Client: The target is a DUF2693 domain-containing protein from Dysgonomonas: MAQILAKKVQKISWTDTIRGMKAGQTLYCTLKERLSVASRLSDYKKRHPEVEFSDWREIEPDKYAITCKKNCNDE

The starting nanobody, numbered sequentially along its chain: EVQLVESGGGLVQPGGSLRLSCAASGFTFKYYDMSWVRQAPGKGLEWVSYINSYGDSTNYADSVKGRFTISRDNSKNTLYLQMNSLRAEDTASYYCARPGGFMGSYDVWGQGTLVTVSS

Predicted structure:
């Protein structure tokens, strides 16, 4: 079945995705992506020491989640 | 099979109200943040609203703030959009969508429900 549209924001990076997170929001990725995401999260946390993230969770096979618990802001 | 199915669309007069539902199946709904996205006839997709997996954090596009309310009932695997004070510019197909990684990307979409706001 052809989907009418799947909106995909071109050129949005993991860094931009993380910067856009608000408190309570969850980021999802595959295992293949997780090393990249973790690296960007580490860089983000160095610049934003007040931010608190959950531990990583495998919520389904090959689907990992991490939630901003506190002090993420949308800029 | 992962599925999202919207319902509740229809014809309504300006100033009226509608409540949209989105039934989720085939995945653990309570683990996922969810969005509503709309597409007006002949236009591109417009993000409408976002709710986190617990239901305690929400966000809205400026065009709908104060008029629309997103909610969810995780025990029923259902996402809702309460639309009040409807205007002609709200005429669109409304989709529920599951975030898929990058900001603004969605890996599961419903087929949509049409809302027409007209005299």
């Amino acid at each position: 079945m052809a989907q009418i549209l799947a909106k995909k924001v071109q050129k949005i990076s993991w860094t931009d995705t993380i910067r856009g997170m608000k408190a309570g929001q969850t980021l999802y990725c595959t295992l293949k992506e997780r090393l990249s995401v973790a690296s960007r999260l580490s860089d983000y946390k160095k610049r934003h020491p007040e931010v608190e993230f959950s531990d990583w969770r495998e919520i389904e096979p090959d689907k990992y989640a991490i939630t901003c618990k506190k002090n993420c802001n949308d800029e | 099979e992962v599925q999202l199915v919207e319902s509740g669309g229809g014809l309504v007069q300006p100033g009226g109200s509608l409540r949209l539902s989105c039934a989720a199946s085939g995945f653990t709904f309570k683990y996922y943040d969810m969005s509503w996205v709309r597409q007006a006839p002949g236009k591109g997709l417009e993000w409408v609203s976002y709710i986190n997996s617990y239901g305690d954090s929400t966000n809205y596009a400026d065009s709908v703030k104060g008029r629309f309310t997103i909610s969810r009932d995780n025990s029923k695997n259902t996402l809702y959009l309460q639309m009040n004070s409807l205007r002609a510019e709200d005429t669109a197909s409304y989709y529920c969508a599951r975030p898929g990684g990058f900001m603004g990307s969605y890996d599961v979409w419903g087929q949509g429900t049409l809302v027409t706001v007209s005299s």

Consultant: All the structures and binding outcomes here come from computation, and none has been measured.

Client: What happens with Tyr32 to Leu, in the binder's CDR1?

Consultant: It is predicted to diminish binding sharply. Tyr32 lies against the target's Tyr28, Ile59, Glu60 and Lys63 and hydrogen-bonds to Glu60. Leucine has neither ring nor hydroxyl, which probably matters, though the variant has no reliable pose to inspect.

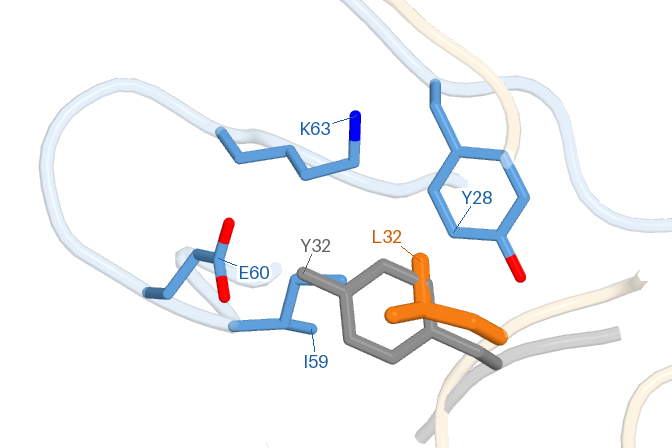
Tyr32 to Leu beside target Tyr28, Ile59, Glu60 and Lys63, with the old side chain gray, the new one orange and target residues blue. In every panel, a dashed line is a polar contact in that particular model; a bond that most other predictions lack is treated as absent in the text.

Client: And Gly104 to Met, in CDR3?

Consultant: The modelled interface is essentially unchanged. Neither residue makes lasting contact with the target, and we keep the starting design as the template.

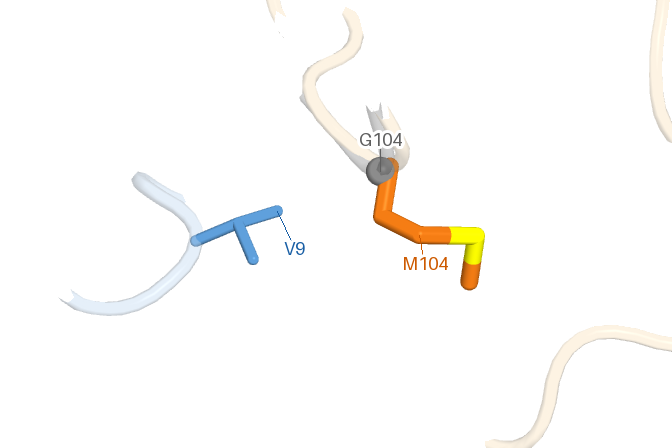
Gly104 to Met near target Val9.

Client: What about Asp107 to Tyr, also in CDR3?

Consultant: The modelled interface deteriorates badly. Asp107 forms a salt bridge with the target's Lys63, which neutral tyrosine cannot replace. That loss is a plausible cause, but the variant's placement is uncertain.

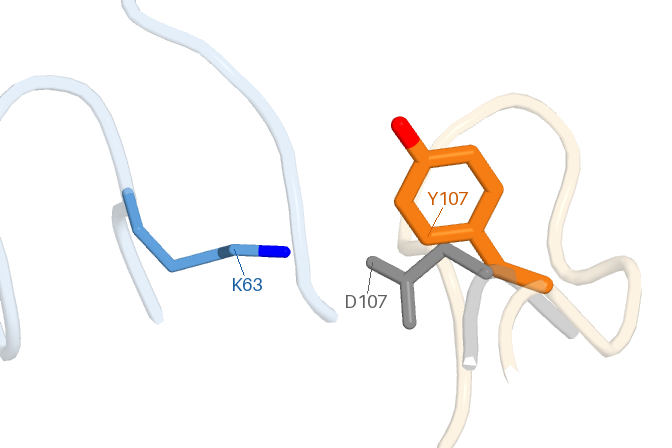
Asp107 to Tyr near target Lys63, with the variant laid onto the earlier design's pose.

Client: Suppose we pair Thr28 to Trp in CDR1 with Ser57 to Gln in CDR2?

Consultant: Together they are predicted to diminish binding. Thr28 only grazes the target's Glu60, while Ser57 hydrogen-bonds to the backbone of its Ala23. Both replacements are bulkier, but no dependable pose emerges, and neither can be blamed individually.

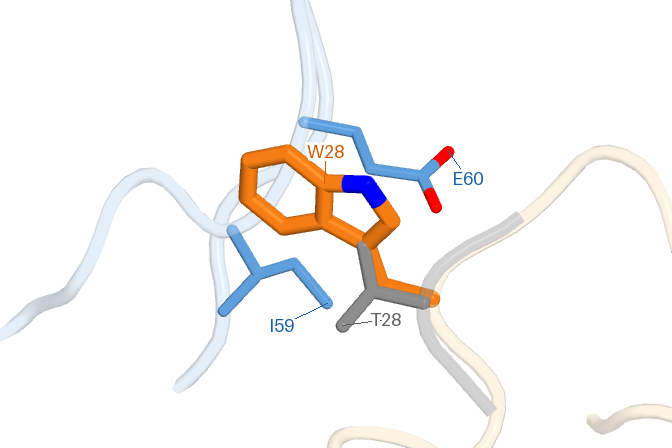
Thr28 to Trp near target Ile59 and Glu60.

Client: How does Tyr106 to Gln fare in CDR3?

Consultant: The modelled interface deteriorates. Tyr106 has no persistent target contact and the variant has no settled pose, so contacts don't explain this.

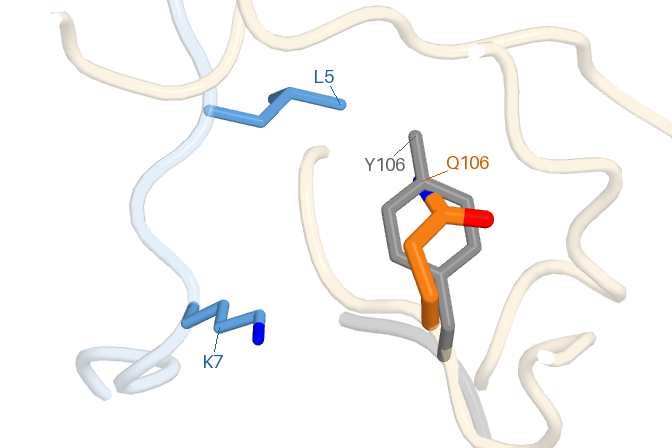
Tyr106 to Gln near target Leu5 and Lys7.

Client: What does Phe102 to Pro do in that loop?

Consultant: It is predicted to boost binding, and joins the template. Phenylalanine covers the target's Ile12, Ser13 and Trp14. Proline keeps only Trp14, but the binder's Gly101 gains a backbone-to-backbone hydrogen bond with the target's Tyr28. A compact side chain may let the loop settle closer.

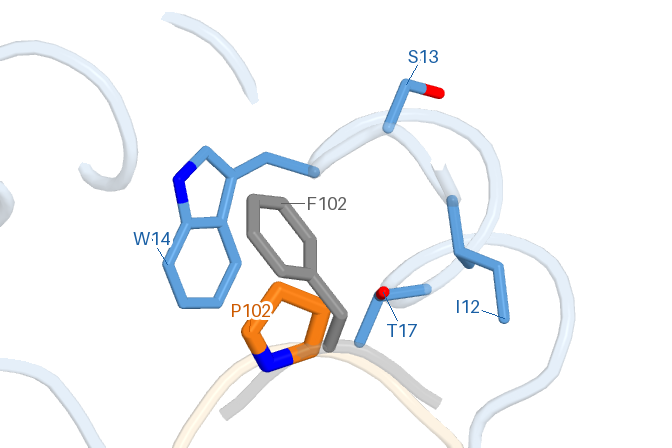
Phe102 to Pro beside target Ile12, Ser13, Trp14 and Thr17.

Client: On that template, what about Gly104 to Asp?

Consultant: The modelled interface deteriorates. Glycine just brushes the target's Lys8. Aspartate rests against its Ile12, and Gly101 loses the new hydrogen bond. Methionine was tolerated on the earlier template, so a charge beside a hydrophobic residue may matter more than size.

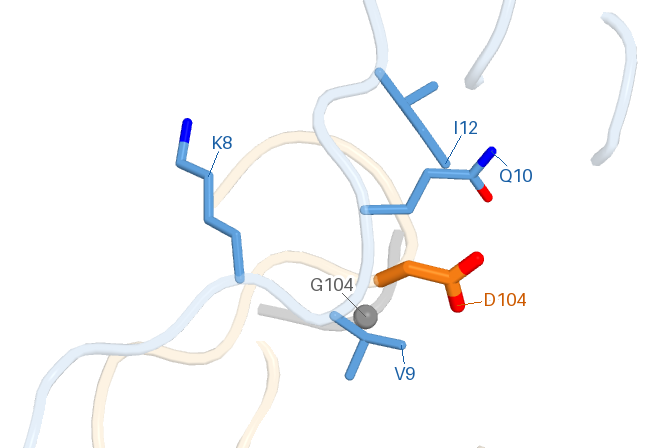
Gly104 to Asp near target Lys8, Val9, Gln10 and Ile12.

Client: And Pro102 to Gly?

Consultant: This change is predicted to diminish binding. Glycine hardly reaches the target's Trp14 and Thr17, and the binder shifts. Gly101 loses its hydrogen bond, and the binder's Met103 leaves the target's Gly20. Position 102 seems to need some side chain to rest on Trp14 and steady the loop.

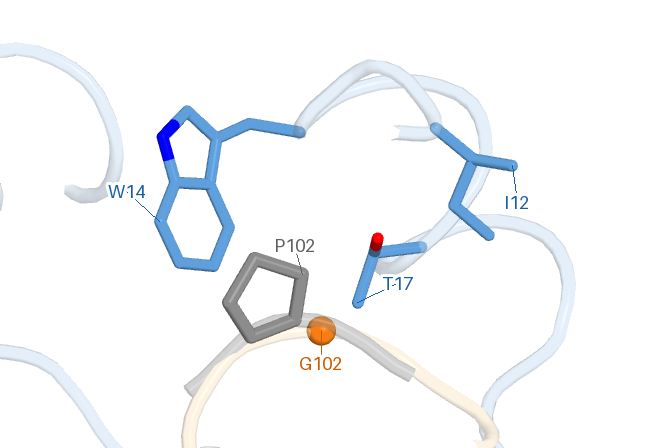
Pro102 to Gly near target Ile12, Trp14 and Thr17.

Client: Back in CDR1, how about Tyr32 to Glu?

Consultant: The modelled interface deteriorates severely. Glutamate forms a salt bridge with the target's Lys63, but sits near the like charge of its Glu60. The ring's packing and hydrogen bond disappear, and the pose moves. Taken with leucine, this suggests the site needs what tyrosine offers: a flat surface and a hydrogen-bond donor.

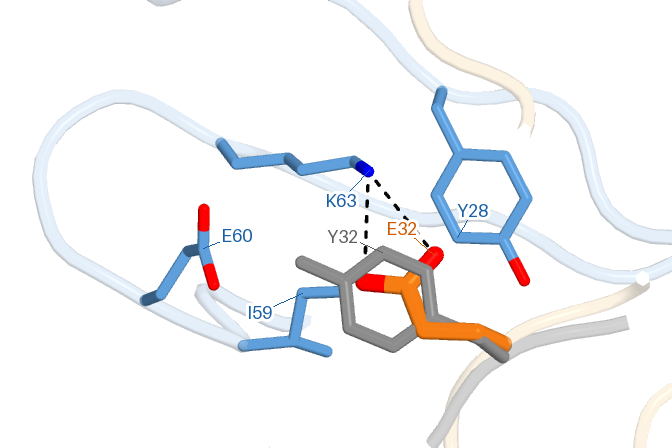
Tyr32 to Glu beside target Tyr28, Ile59, Glu60 and Lys63.

Client: What if Met103 to Ile comes with Gly104 to Arg?

Consultant: The pair is predicted to diminish binding. Isoleucine keeps methionine's contacts with the target's Thr17 and Gly20 and adds Met21 and Gln25. Arginine only skims the target's Val9 and Gln10. The binder's Pro102 gains contact with Thr17, but Gly101 again loses its hydrogen bond. That loss may outweigh the added packing, though we can't assign it to either change.

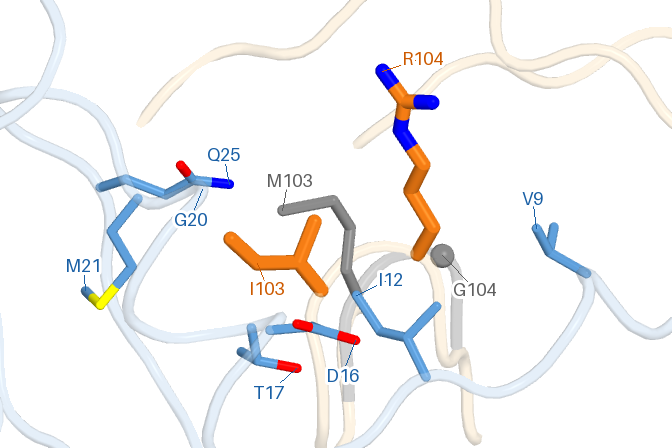
Met103 to Ile and Gly104 to Arg near target Val9, Ile12, Thr17, Gly20, Met21 and Gln25.

Client: What about Pro102 to Val?

Consultant: Predicted binding holds about level, so proline stays. Valine retains contact with the target's Trp14 and adds Ile12. A compact nonpolar side chain apparently suffices, even without proline's ring.

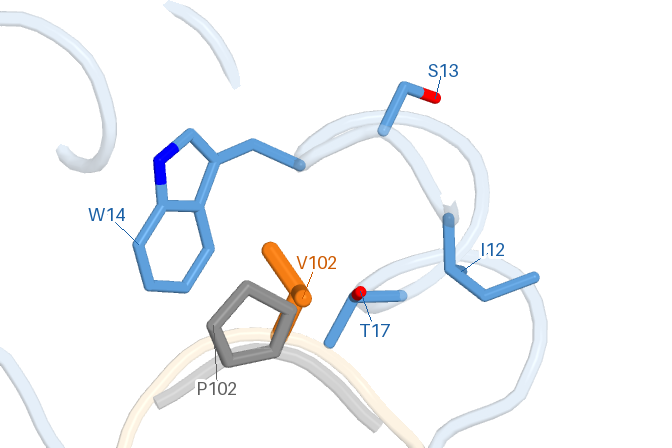
Pro102 to Val beside target Ile12, Ser13, Trp14 and Thr17.

Client: And Arg98 to Lys, at the base of CDR3?

Consultant: It is predicted to diminish binding greatly, leaving no trustworthy pose. Arg98 sits near the like charge of the target's Lys63, which doesn't explain the result. Since lysine is also positive, arginine's reach or its broad hydrogen-bonding tip may be what counts.

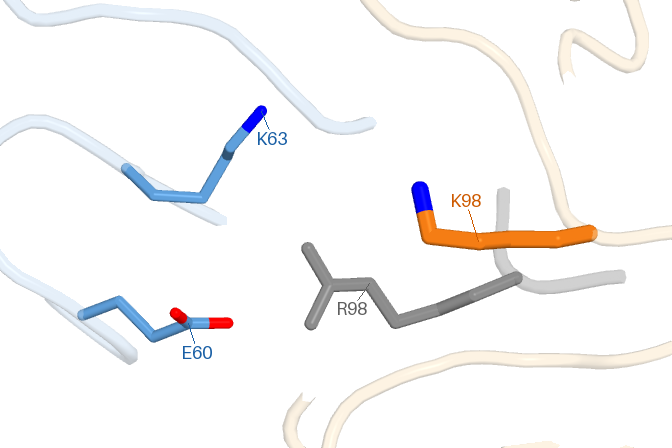
Arg98 to Lys near target Glu60 and Lys63.

Client: How does Met103 to Phe fare?

Consultant: The modelled interface improves, and the template takes the change. Position 103 keeps its packing and backbone hydrogen bond with the target's Thr17, and trades Gly20 for Met21, Gln25 and Leu27. The ring probably suits this largely hydrophobic patch, reaching Leu27 as neither methionine nor isoleucine does.

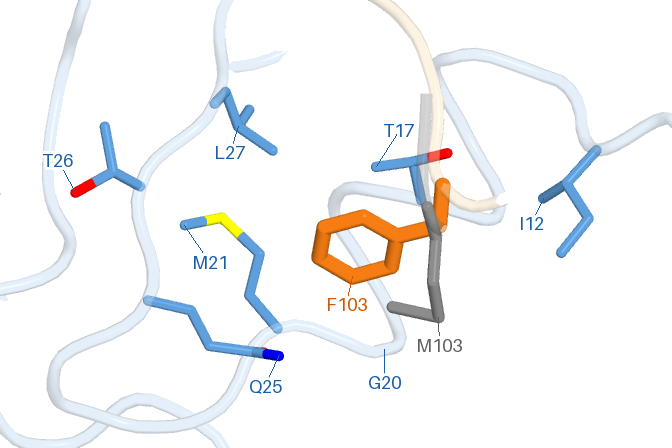
Met103 to Phe among target Thr17, Gly20, Met21, Gln25 and Leu27.

Client: What about Tyr31 to Trp, in CDR1?

Consultant: The modelled interface stays much the same. Both residues lie against the target's Ile59 and hydrogen-bond through their backbone to its Tyr28. The larger ring adds no new partner, and tyrosine remains.

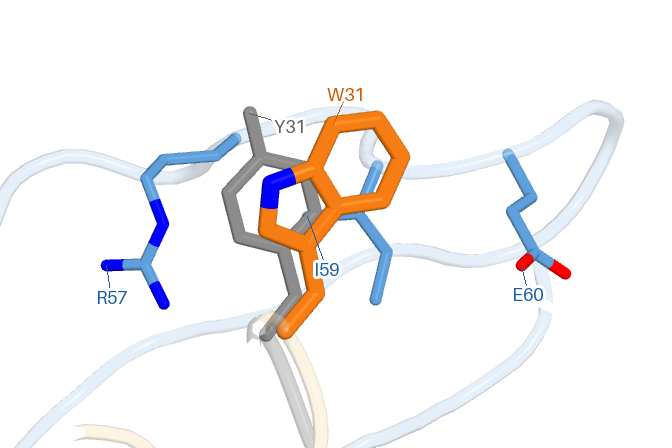
Tyr31 to Trp near target Arg57, Ile59 and Glu60.

Client: And Gly100 to Phe, in CDR3?

Consultant: This is predicted to boost binding, and it enters the template. Glycine scarcely meets the target's Tyr28 and Lys63, whereas phenylalanine presses against both, plus Cys29 and Thr30, probably filling vacant space. The binder's Asp33 gains another hydrogen bond to Tyr28, although its Tyr32 loses contact with Lys63 and its Pro99 with Tyr28.

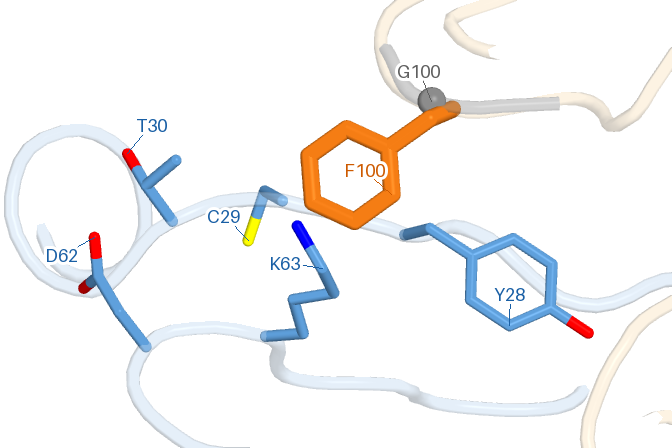
Gly100 to Phe beside target Tyr28, Cys29, Thr30, Asp62 and Lys63.

Client: What about Thr28 to Pro in CDR1 together with Asn59 to Glu in CDR2?

Consultant: The modelled interface improves, and both are kept. Proline sits against the target's Glu60, which threonine only grazed. Glutamate keeps asparagine's contact with the target's Lys22 and adds a salt bridge to it.

Elsewhere, the binder's Arg98 forms a salt bridge with Glu60. The target's Val9 gains packing from the binder's Val37 and a backbone-to-backbone hydrogen bond with its Gly104, while Phe103 loses the target's Gln25. The charge pairing plausibly helps, but neither change can take the credit alone.

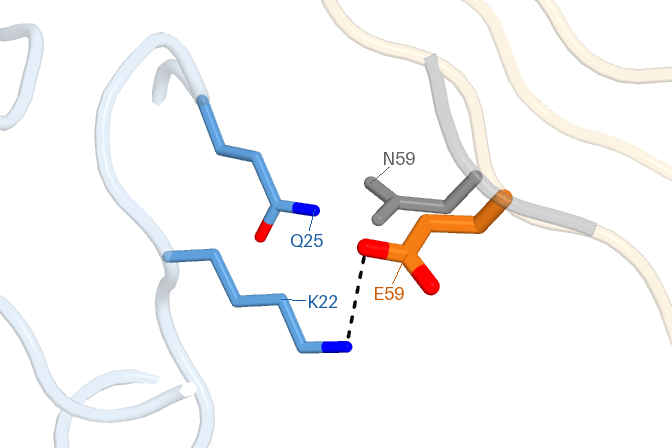
Asn59 to Glu beside target Lys22 and Gln25.

Client: Which design comes out best overall?

Consultant: That one, with Pro28, Glu59, Phe100, Pro102 and Phe103. Its predicted binding is far better than the starting design's, and its interface is modelled with confidence.

Its sequence is: EVQLVESGGGLVQPGGSLRLSCAASGFPFKYYDMSWVRQAPGKGLEWVSYINSYGDSTEYADSVKGRFTISRDNSKNTLYLQMNSLRAEDTASYYCARPFGPFGSYDVWGQGTLVTVSS

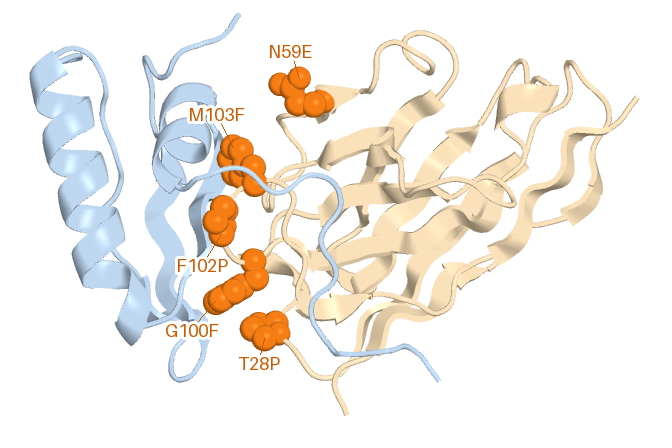
The final complex, with the target pale blue, the binder pale orange and side chains that differ from the start as orange spheres.

Client: So what does this target want from a binder?

Consultant: The predictions favor surrounding the target's Tyr28 with aromatic rings at binder positions 32 and 100, and with hydrogen bonds from Asp33 and the backbones of 31 and 101. They favor a compact nonpolar residue at 102 against the target's Trp14, and phenylalanine at 103 against its Met21 and Leu27.

Among the binder's charges, they favor keeping Arg98, which pairs with the target's Glu60, and Asp107, although its early salt bridge is absent from the final model. Glu59 opposite the target's Lys22 is supported only alongside Pro28. The binder's Gly104 and Tyr106 are worth keeping too, since their backbones end up bonding to the target's Val9 and Lys7.

The predictions argue against replacing Tyr32 with leucine or glutamate, putting glycine at 102 or aspartate at 104, and assuming lysine can stand in for Arg98. Extra packing is also a poor trade, in these models, when it comes with the loss of Gly101's hydrogen bond.